The binder covers a mixed surface on a putative bacterial acetyltransferase: exposed tyrosines, short helical stretches and loops rich in acidic side chains. It is a nanobody, and its three binding loops, CDR1, CDR2 and CDR3, all reach this patch.

The target sequence is: MLQITFESPNQPEIIALIADLDAYQLTLYPPEAVYALDVPSLLQPHVKFAVARDAENTIVGCAAVVLYPEYGEVKRMYVKPAVRGLGAAKKLMALLEQAAREAACPVMTLETGPSQPEAIALYQRQGFERCGPFGDYRDDPLSVFMQKRLG

The starting nanobody is: QVQLVESGGGLVQAGGSLTLSCVASGRPISTLTMGWFRQAPGKEREFVAAITRRGRSTNYADSVKGRFTISRDDAKNTVYLQMNSLKPEETAVYYCAANSDRGYVRRADYYVYWGQGTQVTVSS

Computed backbone of the complex, before any changes:
């Protein structure tokens, strides 16, 4: 039913989807916590961008992993409301984990916000645990950090 | 869609000071990690300083710690590099760079947006 593949983020539908995610996050957080990876950043060689398409070939979700030497950071996870409950987020994450394993990244990480308890719960069900800041992040009341070892 | 324009370069005597400015357009710098790199003739581009997108975290090359200060003014969408006690070996083209991610701020290949550079010449 859903097809999950790596695709270029430089598509009109993806640009629109990211804009929808940003608009939603602006209802929760200040701009400096929202506008993370833009399309040129998502096109960098160390970034893998996954797309979920429905049976009509419509883009219904996306996610990226930024592959650093010590970890793969998940960014831009978004699934349109109309297709939630079909396991799109889980399937997107599985593809990103495959890319991280192929790059020999030992850990998947992510940063999300305290105003998104449903996202936190979703990630916990996928095996993520809360952790301290990673990379160049610092402790921040607007940030919840999570990680999952790729065993 | 981020454009970066550096200014403030020029000729200065050893021991002198300069302030470099980088004006960003297209996106608020509060949403970007901003960095300064430099390239002397015949050398690789090297890291100088970075300030992360929430303004709390700064990072400096060891060779400039204590003499250079990176800062930003979000209202003017401008990042600054204050360079004090300049040495002749710091003669280079200085580049402003930006990335929308926060990882590995010292690595030039992780920065997406680059200015055209401004020449700094330190005479002995």
């Amino acid at each position: 039913m859903l097809q999950i593949t790596f695709e270029s983020p430089n598509q009109p539908e993806i640009i629109a989807l990211i804009a929808d995610l940003d608009a939603y996050q602006l209802t929760l957080y200040p701009p400096e916590a929202v506008y993370a990876l833009d399309v040129p950043s998502l096109l960098q060689p160390h970034v893998k961008f996954a797309v979920a398409r429905d049976a009509e070939n419509t883009i219904v979700g996306c996610a990226a992993v930024v592959l650093y030497p010590e970890y793969g950071e998940v960014k831009r996870m978004y699934v349109k409301p109309a297709v939630r409950g079909l396991g799109a987020a889980k399937k997107l994450m599985a593809l990103l984990e495959q890319a991280a394993r192929e790059a020999a990244c030992p850990v998947m990480t992510l940063e999300t916000g305290p105003s998104q308890p449903e996202a936190i719960a979703l990630y916990q069900r996928q095996g993520f645990e809360r952790c301290g800041p990673f990379g160049d992040y610092r402790d921040d009341p607007l940030s919840v950090f999570m990680q999952k070892r790729l065993g | 869609q981020v454009q970066l324009v550096e200014s403030g370069g020029g000729l200065v005597q050893a021991g002198g000071s300069l302030t470099l400015s980088c004006v960003a357009s297209g996106r608020p710098i509060s949403t970007l990690t901003m960095g300064w790199f430099r390239q002397a003739p015949g050398k690789e581009r090297e890291f100088v300083a970075a300030i992360t997108r929430r303004g709390r975290s700064t990072n400096y090359a060891d060779s400039v710690k204590g003499r250079f200060t990176i800062s930003r003014d979000d209202a003017k969408n401008t990042v600054y590099l204050q360079m004090n006690s300049l040495k002749p070996e710091e003669t280079a083209v200085y580049y402003c760079a930006a990335n929308s991610d926060r990882g590995y701020v010292r690595r030039a290949d992780y920065y997406v947006y680059w200015g055209q550079g401004t020449q700094v010449t330190v005479s002995s």

Every structure and binding outcome here comes from computation rather than experiment. Residues are numbered sequentially along each chain, not by an antibody scheme. Each candidate is built on the running best, initially the starting nanobody, and compared with it.

## Positions 56 and 101

In the binder, Arg56 of CDR2 has no steady contact, while Asp101 of CDR3 lies against the target's Leu37 and hydrogen-bonds to Tyr68, close to the like-charged Glu73. How do Arg56Glu and Asp101Tyr affect recognition of the target?

Predicted recognition looks essentially the same, so the running best stands. Tyr101 rests on the target's Leu37, Ser41 and Tyr68 and hydrogen-bonds to His46. Glu56 meets Arg138 but sits near the acidic Asp140, and the binder's Arg102 loses its salt bridge to Glu111. Gains and losses may cancel.

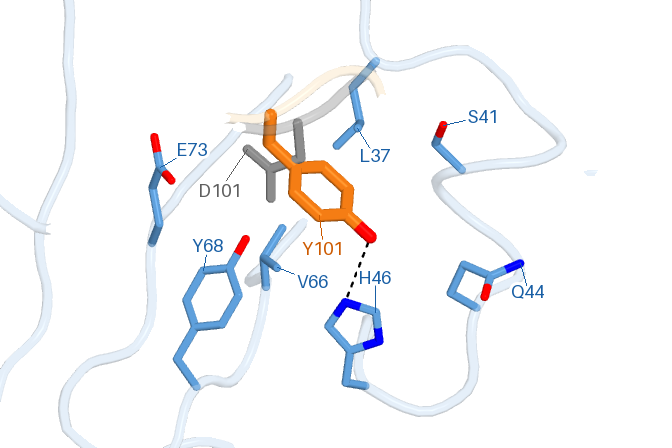
Asp101Tyr near the target's Leu37, Ser41, His46 and Tyr68, with the old side chain gray, the new one orange and target residues blue. The close-ups each come from a single predicted structure, whose polar contacts are dashed; some don't hold up in repeat predictions, and the text doesn't count them.

## Position 101 alone

Asp101Met replaces the same aspartate, the partner of the target's Leu37 and Tyr68. Briefly, what does it do to binding?

It is predicted to impair it. Methionine nestles against the target's Leu37, Ser41 and Val66 but makes no hydrogen bond. Aspartate and tyrosine each make one, so this site may need a polar group as well as bulk.

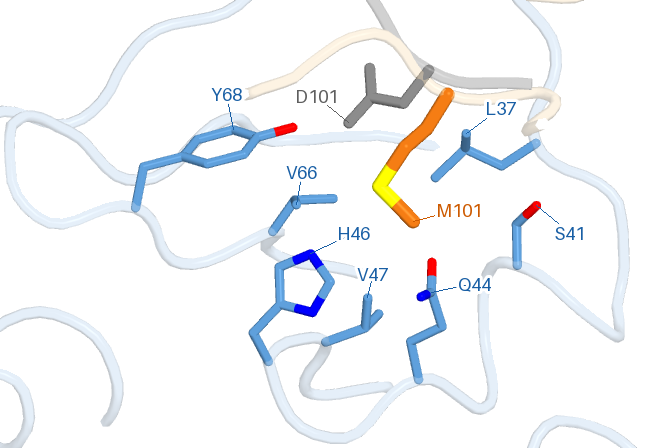
Asp101Met among the target's Leu37, Ser41, Val66 and Tyr68.

## Position 27

The binder's Arg27, in CDR1, forms a salt bridge with the target's Asp38, leans on Tyr35 and hydrogen-bonds to the backbone of Tyr35 and Ala36. Is Arg27Phe a neutral change?

No, it is predicted to be detrimental. The complex cannot be modelled with confidence, so new contacts are unknown. Phenylalanine can supply neither the charge nor the side-chain hydrogen bonds, which is the likely cost.

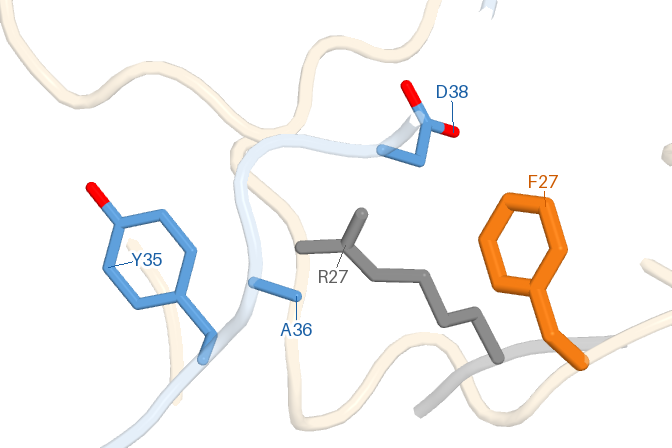
Arg27Phe beside the target's Tyr35, Ala36 and Asp38.

## Positions 27 and 101

Arg27Gln replaces the binder's partner for Asp38, and Asp101Leu its hydrogen-bond partner for Tyr68. What happens to recognition?

It suffers in the prediction. Gln27 only grazes the target's Ala36, and Leu101 rests against Ser41 and Val66 without a hydrogen bond. Both swaps give up polar contacts, as the single swaps here did, but their shares cannot be separated.

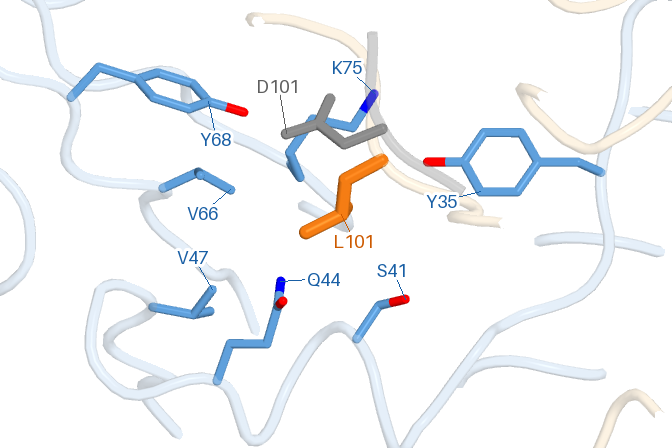
Asp101Leu near the target's Ser41, Val66 and Tyr68.

## Positions 31 and 57

The binder's Thr31, in CDR1, sits against the target's Tyr35, and Ser57, in CDR2, brushes Arg138. What do Thr31Leu and Ser57Gly mean for binding?

They impair predicted binding. Leu31 contacts the target's Pro31 instead of Tyr35, and Gly57 has no lasting partner. The binder's Arg27 and Arg53 also lose contacts with Ala36, so the larger leucine may unsettle its neighbours, although the glycine could contribute.

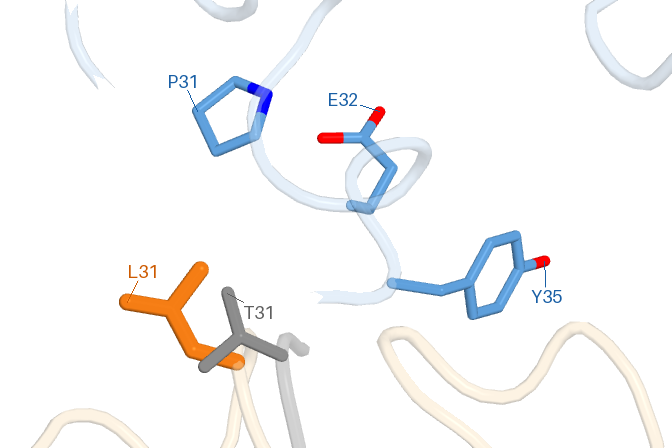
Thr31Leu with the target's Pro31, Glu32 and Tyr35.

## Positions 31 and 56

Thr31Pro changes the threonine resting on the target's Tyr35, and Arg56Leu an arginine with no steady partner. Is the pair neutral?

No, the computed effect is detrimental. Leu56 reaches the target's Asp140, but Pro31 merely skims Glu32, and the binder's Arg27 loses its hydrogen bonds to the target backbone. Proline restricts a loop's shape and may displace CDR1, though it is not tested alone.

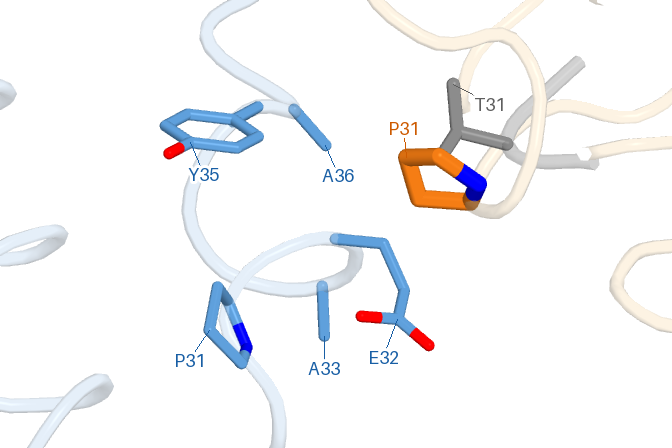
Thr31Pro near the target's Glu32, Tyr35 and Ala36.

## Positions 54 and 105

The binder's Arg54, in CDR2, lies along the target's Glu32 and forms a salt bridge with Asp140. Val105, in CDR3, touches Asp136 and hydrogen-bonds to it through its own backbone. How is recognition affected by Arg54Ser and Val105Ile?

It is expected to suffer. Ile105 preserves the valine's contacts, whereas Ser54 holds on to nothing, and the binder's Arg102 lets go of Glu111. Removing a long, positive side chain from between acidic residues seems the likelier cause.

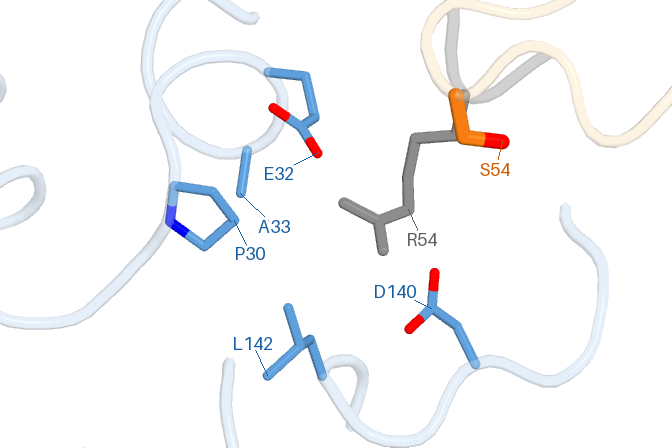
Arg54Ser near the target's Glu32 and Asp140.

## Positions 100 and 104

In CDR3, the binder's Ser100 hydrogen-bonds to the target's Ser41 and the backbone of Ala36. Tyr104 rests on Tyr68 and Pro69 and hydrogen-bonds to Glu70 and, through its backbone, Asp136. Ser100Asp and Tyr104Phe: what becomes of binding?

Predicted binding is greatly impaired, and no reliable arrangement of the complex emerges. Aspartate brings negative charge to an acidic surface, and phenylalanine lacks the hydroxyl that can bond to Glu70. Either could matter.

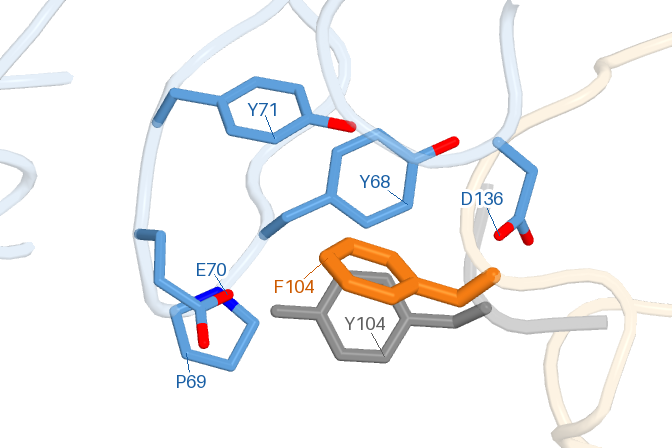
Tyr104Phe beside the target's Tyr68, Pro69, Glu70 and Asp136.

## Positions 31 and 113

The binder's Thr31 touches the target's Tyr35, while Tyr113, in CDR3, hydrogen-bonds to Asp38 and lies against Pro40. Are Thr31His and Tyr113Lys neutral together?

No, they are predicted to be strongly detrimental. The binder's placement is too uncertain for contacts to explain why. Histidine may crowd CDR1, and lysine, though opposite in charge to Asp38, has no ring to lay on Pro40.

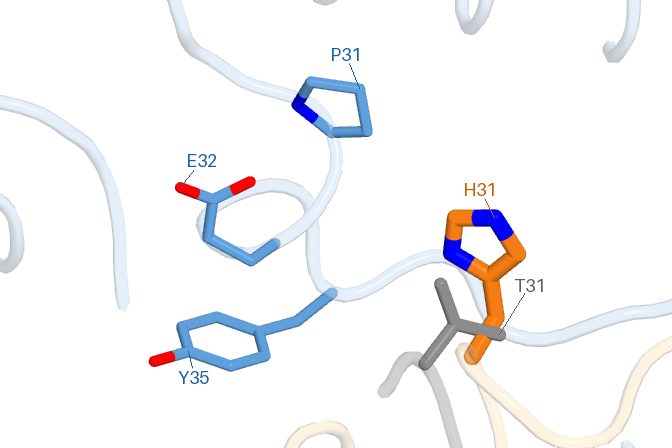
Thr31His near the target's Pro31, Glu32 and Tyr35.

## Positions 59 and 104

The binder's Asn59, in CDR2, has no steady contact, and Tyr104 engages the target's Tyr68, Pro69, Glu70 and Asp136. What do Asn59Trp and Tyr104Arg do for recognition?

Predicted recognition improves, and this candidate becomes the running best. Trp59 lies against the target's Arg138. Arg104 keeps the contact with Tyr68, forms a salt bridge with Glu70 and hydrogen-bonds to Tyr71. The binder also shifts: its Arg53 gains bonds to the backbone of Pro31 and Val34 as CDR1 loosens its hold on Tyr35 and Ala36. Both the added ring and the matched charge plausibly help, but neither is isolated.

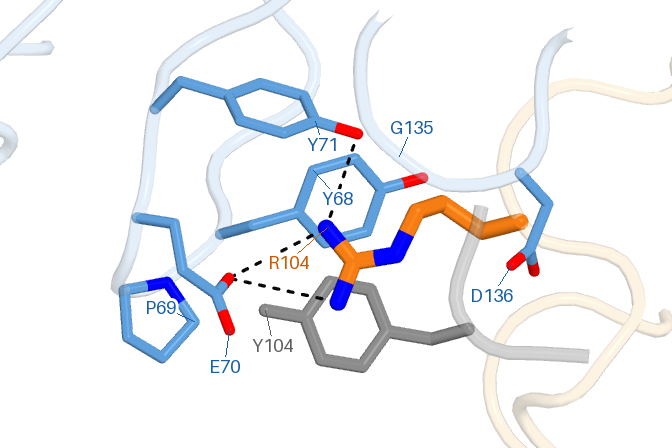
Tyr104Arg with the target's Tyr68, Glu70 and Tyr71.

## Position 57

The binder's Ser57 still only brushes the target's Arg138. In short, what does Ser57Glu do to binding?

It has essentially no predicted effect and is not kept. Glu57 makes fuller contact with Arg138, but no salt bridge appears, and the binder's Asp109 loses a backbone bond to Gln44. Nearby target aspartates may offset any attraction.

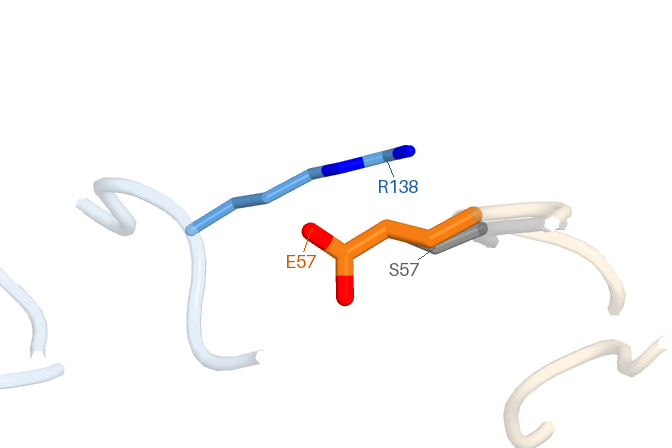
Ser57Glu beside the target's Arg138.

## Positions 27 and 102

The binder's Arg27 pairs with the target's Asp38. Arg102, in CDR3, lies against Tyr35 and Tyr137, with a salt bridge to Glu111 and a hydrogen bond to Ser143. Is combining Arg27Lys with Arg102Met neutral?

No, it is detrimental as modelled. Lys27 keeps its salt bridge, and Met102 still touches both tyrosines but loses the bonds to Glu111 and Ser143. This points to the charged tip of Arg102 as important, without clearing the lysine.

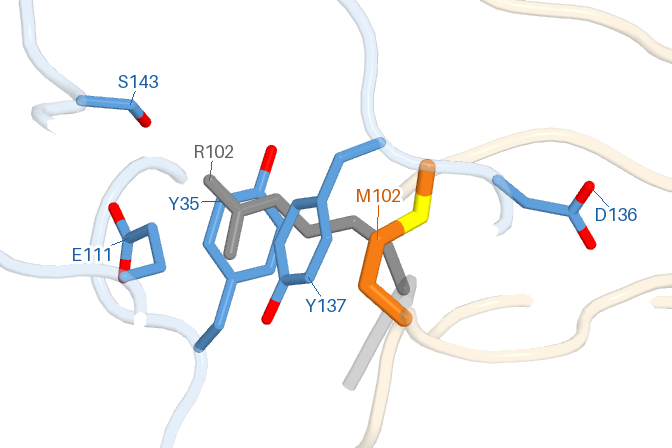
Arg102Met among the target's Tyr35, Glu111, Tyr137 and Ser143.

## Position 57 again

Ser57Tyr puts a ring in place of the binder serine that grazes the target's Arg138. How does recognition respond?

It improves in the prediction, making this the running best. Tyr57 spans the target's Arg138 and Asp140 and hydrogen-bonds to Asp140, while the binder's Trp59 gains a bond to the backbone of Asp136. This lone swap earns the credit, probably because tyrosine offers a broad face and a hydrogen-bond donor where glutamate adds negative charge.

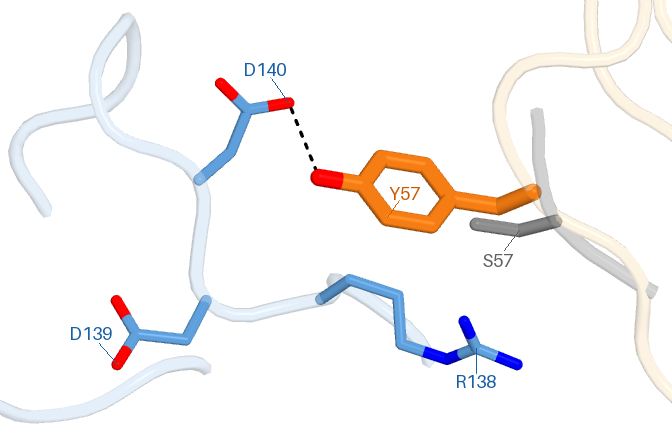
Ser57Tyr with the target's Arg138, Asp139 and Asp140.

## Positions 103 and 110

In CDR3, the binder's Gly103 bonds backbone to backbone with the target's Asp136, and Tyr110 now has only slight contact with Tyr68. Gly103Trp and Tyr110Gln: what is the effect on binding?

They are predicted to impair it. Trp103 covers the target's Tyr137, Arg138 and Asp140, and Gln110 hydrogen-bonds to Tyr68. However, the backbone bond disappears, the binder shifts, and its Arg56 and Tyr57 lose contacts with Asp140. The bulky ring may intrude on space that CDR2 uses.

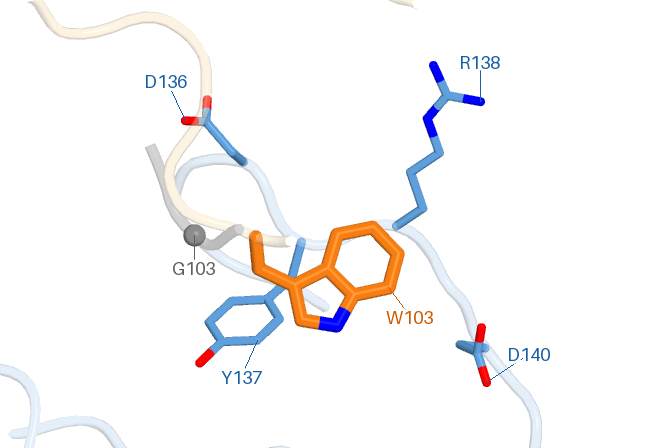
Gly103Trp near the target's Asp136, Tyr137, Arg138 and Asp140.

## Positions 56 and 104

The binder's Arg56 now has a salt bridge to the target's Asp140. Arg104 has one to Glu70 and also engages Tyr68 and Tyr71. Are Arg56Gly and Arg104Phe neutral changes?

No, together they are predicted to do great harm. Gly56 has no steady partner, and Phe104 rests on Tyr68, Pro69 and Glu70 without polar bonds. The binder's Tyr57 also releases Asp140, although Arg54 pairs with it. Stripping positive charge from both sites probably explains the fall.

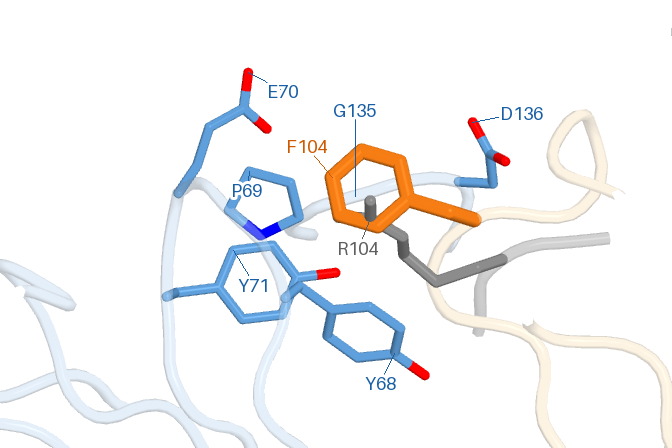
Arg104Phe beside the target's Tyr68, Pro69, Glu70 and Tyr71.

## Positions 109 and 110

In CDR3, the binder's Asp109 just reaches the target's His46, and Tyr110 just reaches Tyr68. What do Asp109Asn and Tyr110Asn do to recognition?

Computed recognition improves, and both swaps join the running best. Asn109 bonds through its backbone to the target's Gln44, and Asn110 hydrogen-bonds to His46 and Tyr68. A compact amide may fit this polar edge better than a ring, and shedding negative charge may help too; the effects cannot be separated.

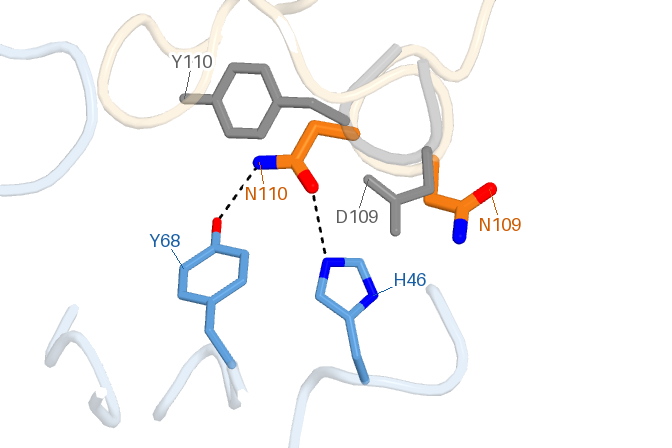
Tyr110Asn and Asp109Asn with the target's His46 and Tyr68.

## What this target wants

That candidate is the best overall. It carries Ser57Tyr, Asn59Trp, Tyr104Arg, Asp109Asn and Tyr110Asn, and is predicted to bind far better than the start, with a confidently modelled interface.

Its sequence is: QVQLVESGGGLVQAGGSLTLSCVASGRPISTLTMGWFRQAPGKEREFVAAITRRGRYTWYADSVKGRFTISRDDAKNTVYLQMNSLKPEETAVYYCAANSDRGRVRRANNYVYWGQGTQVTVSS

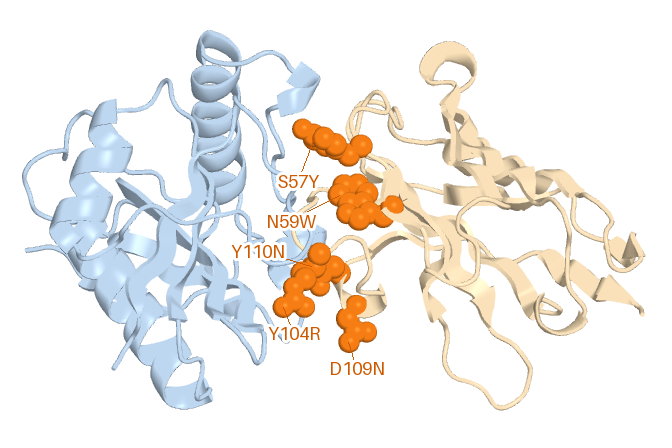
The whole final complex, with the target pale blue, the binder pale orange and side chains that differ from the start as orange spheres.

The predictions favor positive side chains facing the target's acids: binder Arg27 at Asp38, Arg56 at Asp140, Arg102 at Glu111 and Arg104 at Glu70, with Arg54 alongside Glu32. They also favor aromatics that can hydrogen-bond at binder positions 57 and 59, against the target loop from Asp136 to Asp140. Of the adopted swaps, only Ser57Tyr is supported on its own.

In CDR3, the favored pattern is small polar residues at 100, 109 and 110, a hydrogen-bonding side chain at 101, glycine at 103 for close backbone contact with the target's Asp136, and tyrosine at 113 against Asp38 and Pro40.

The predictions argue against trading these polar contacts for purely hydrophobic ones, particularly at binder positions 27, 101, 102 and 104. With less certainty, because the swaps came in pairs, they also disfavor replacing Thr31, adding bulk at 103 or placing an acid at 100.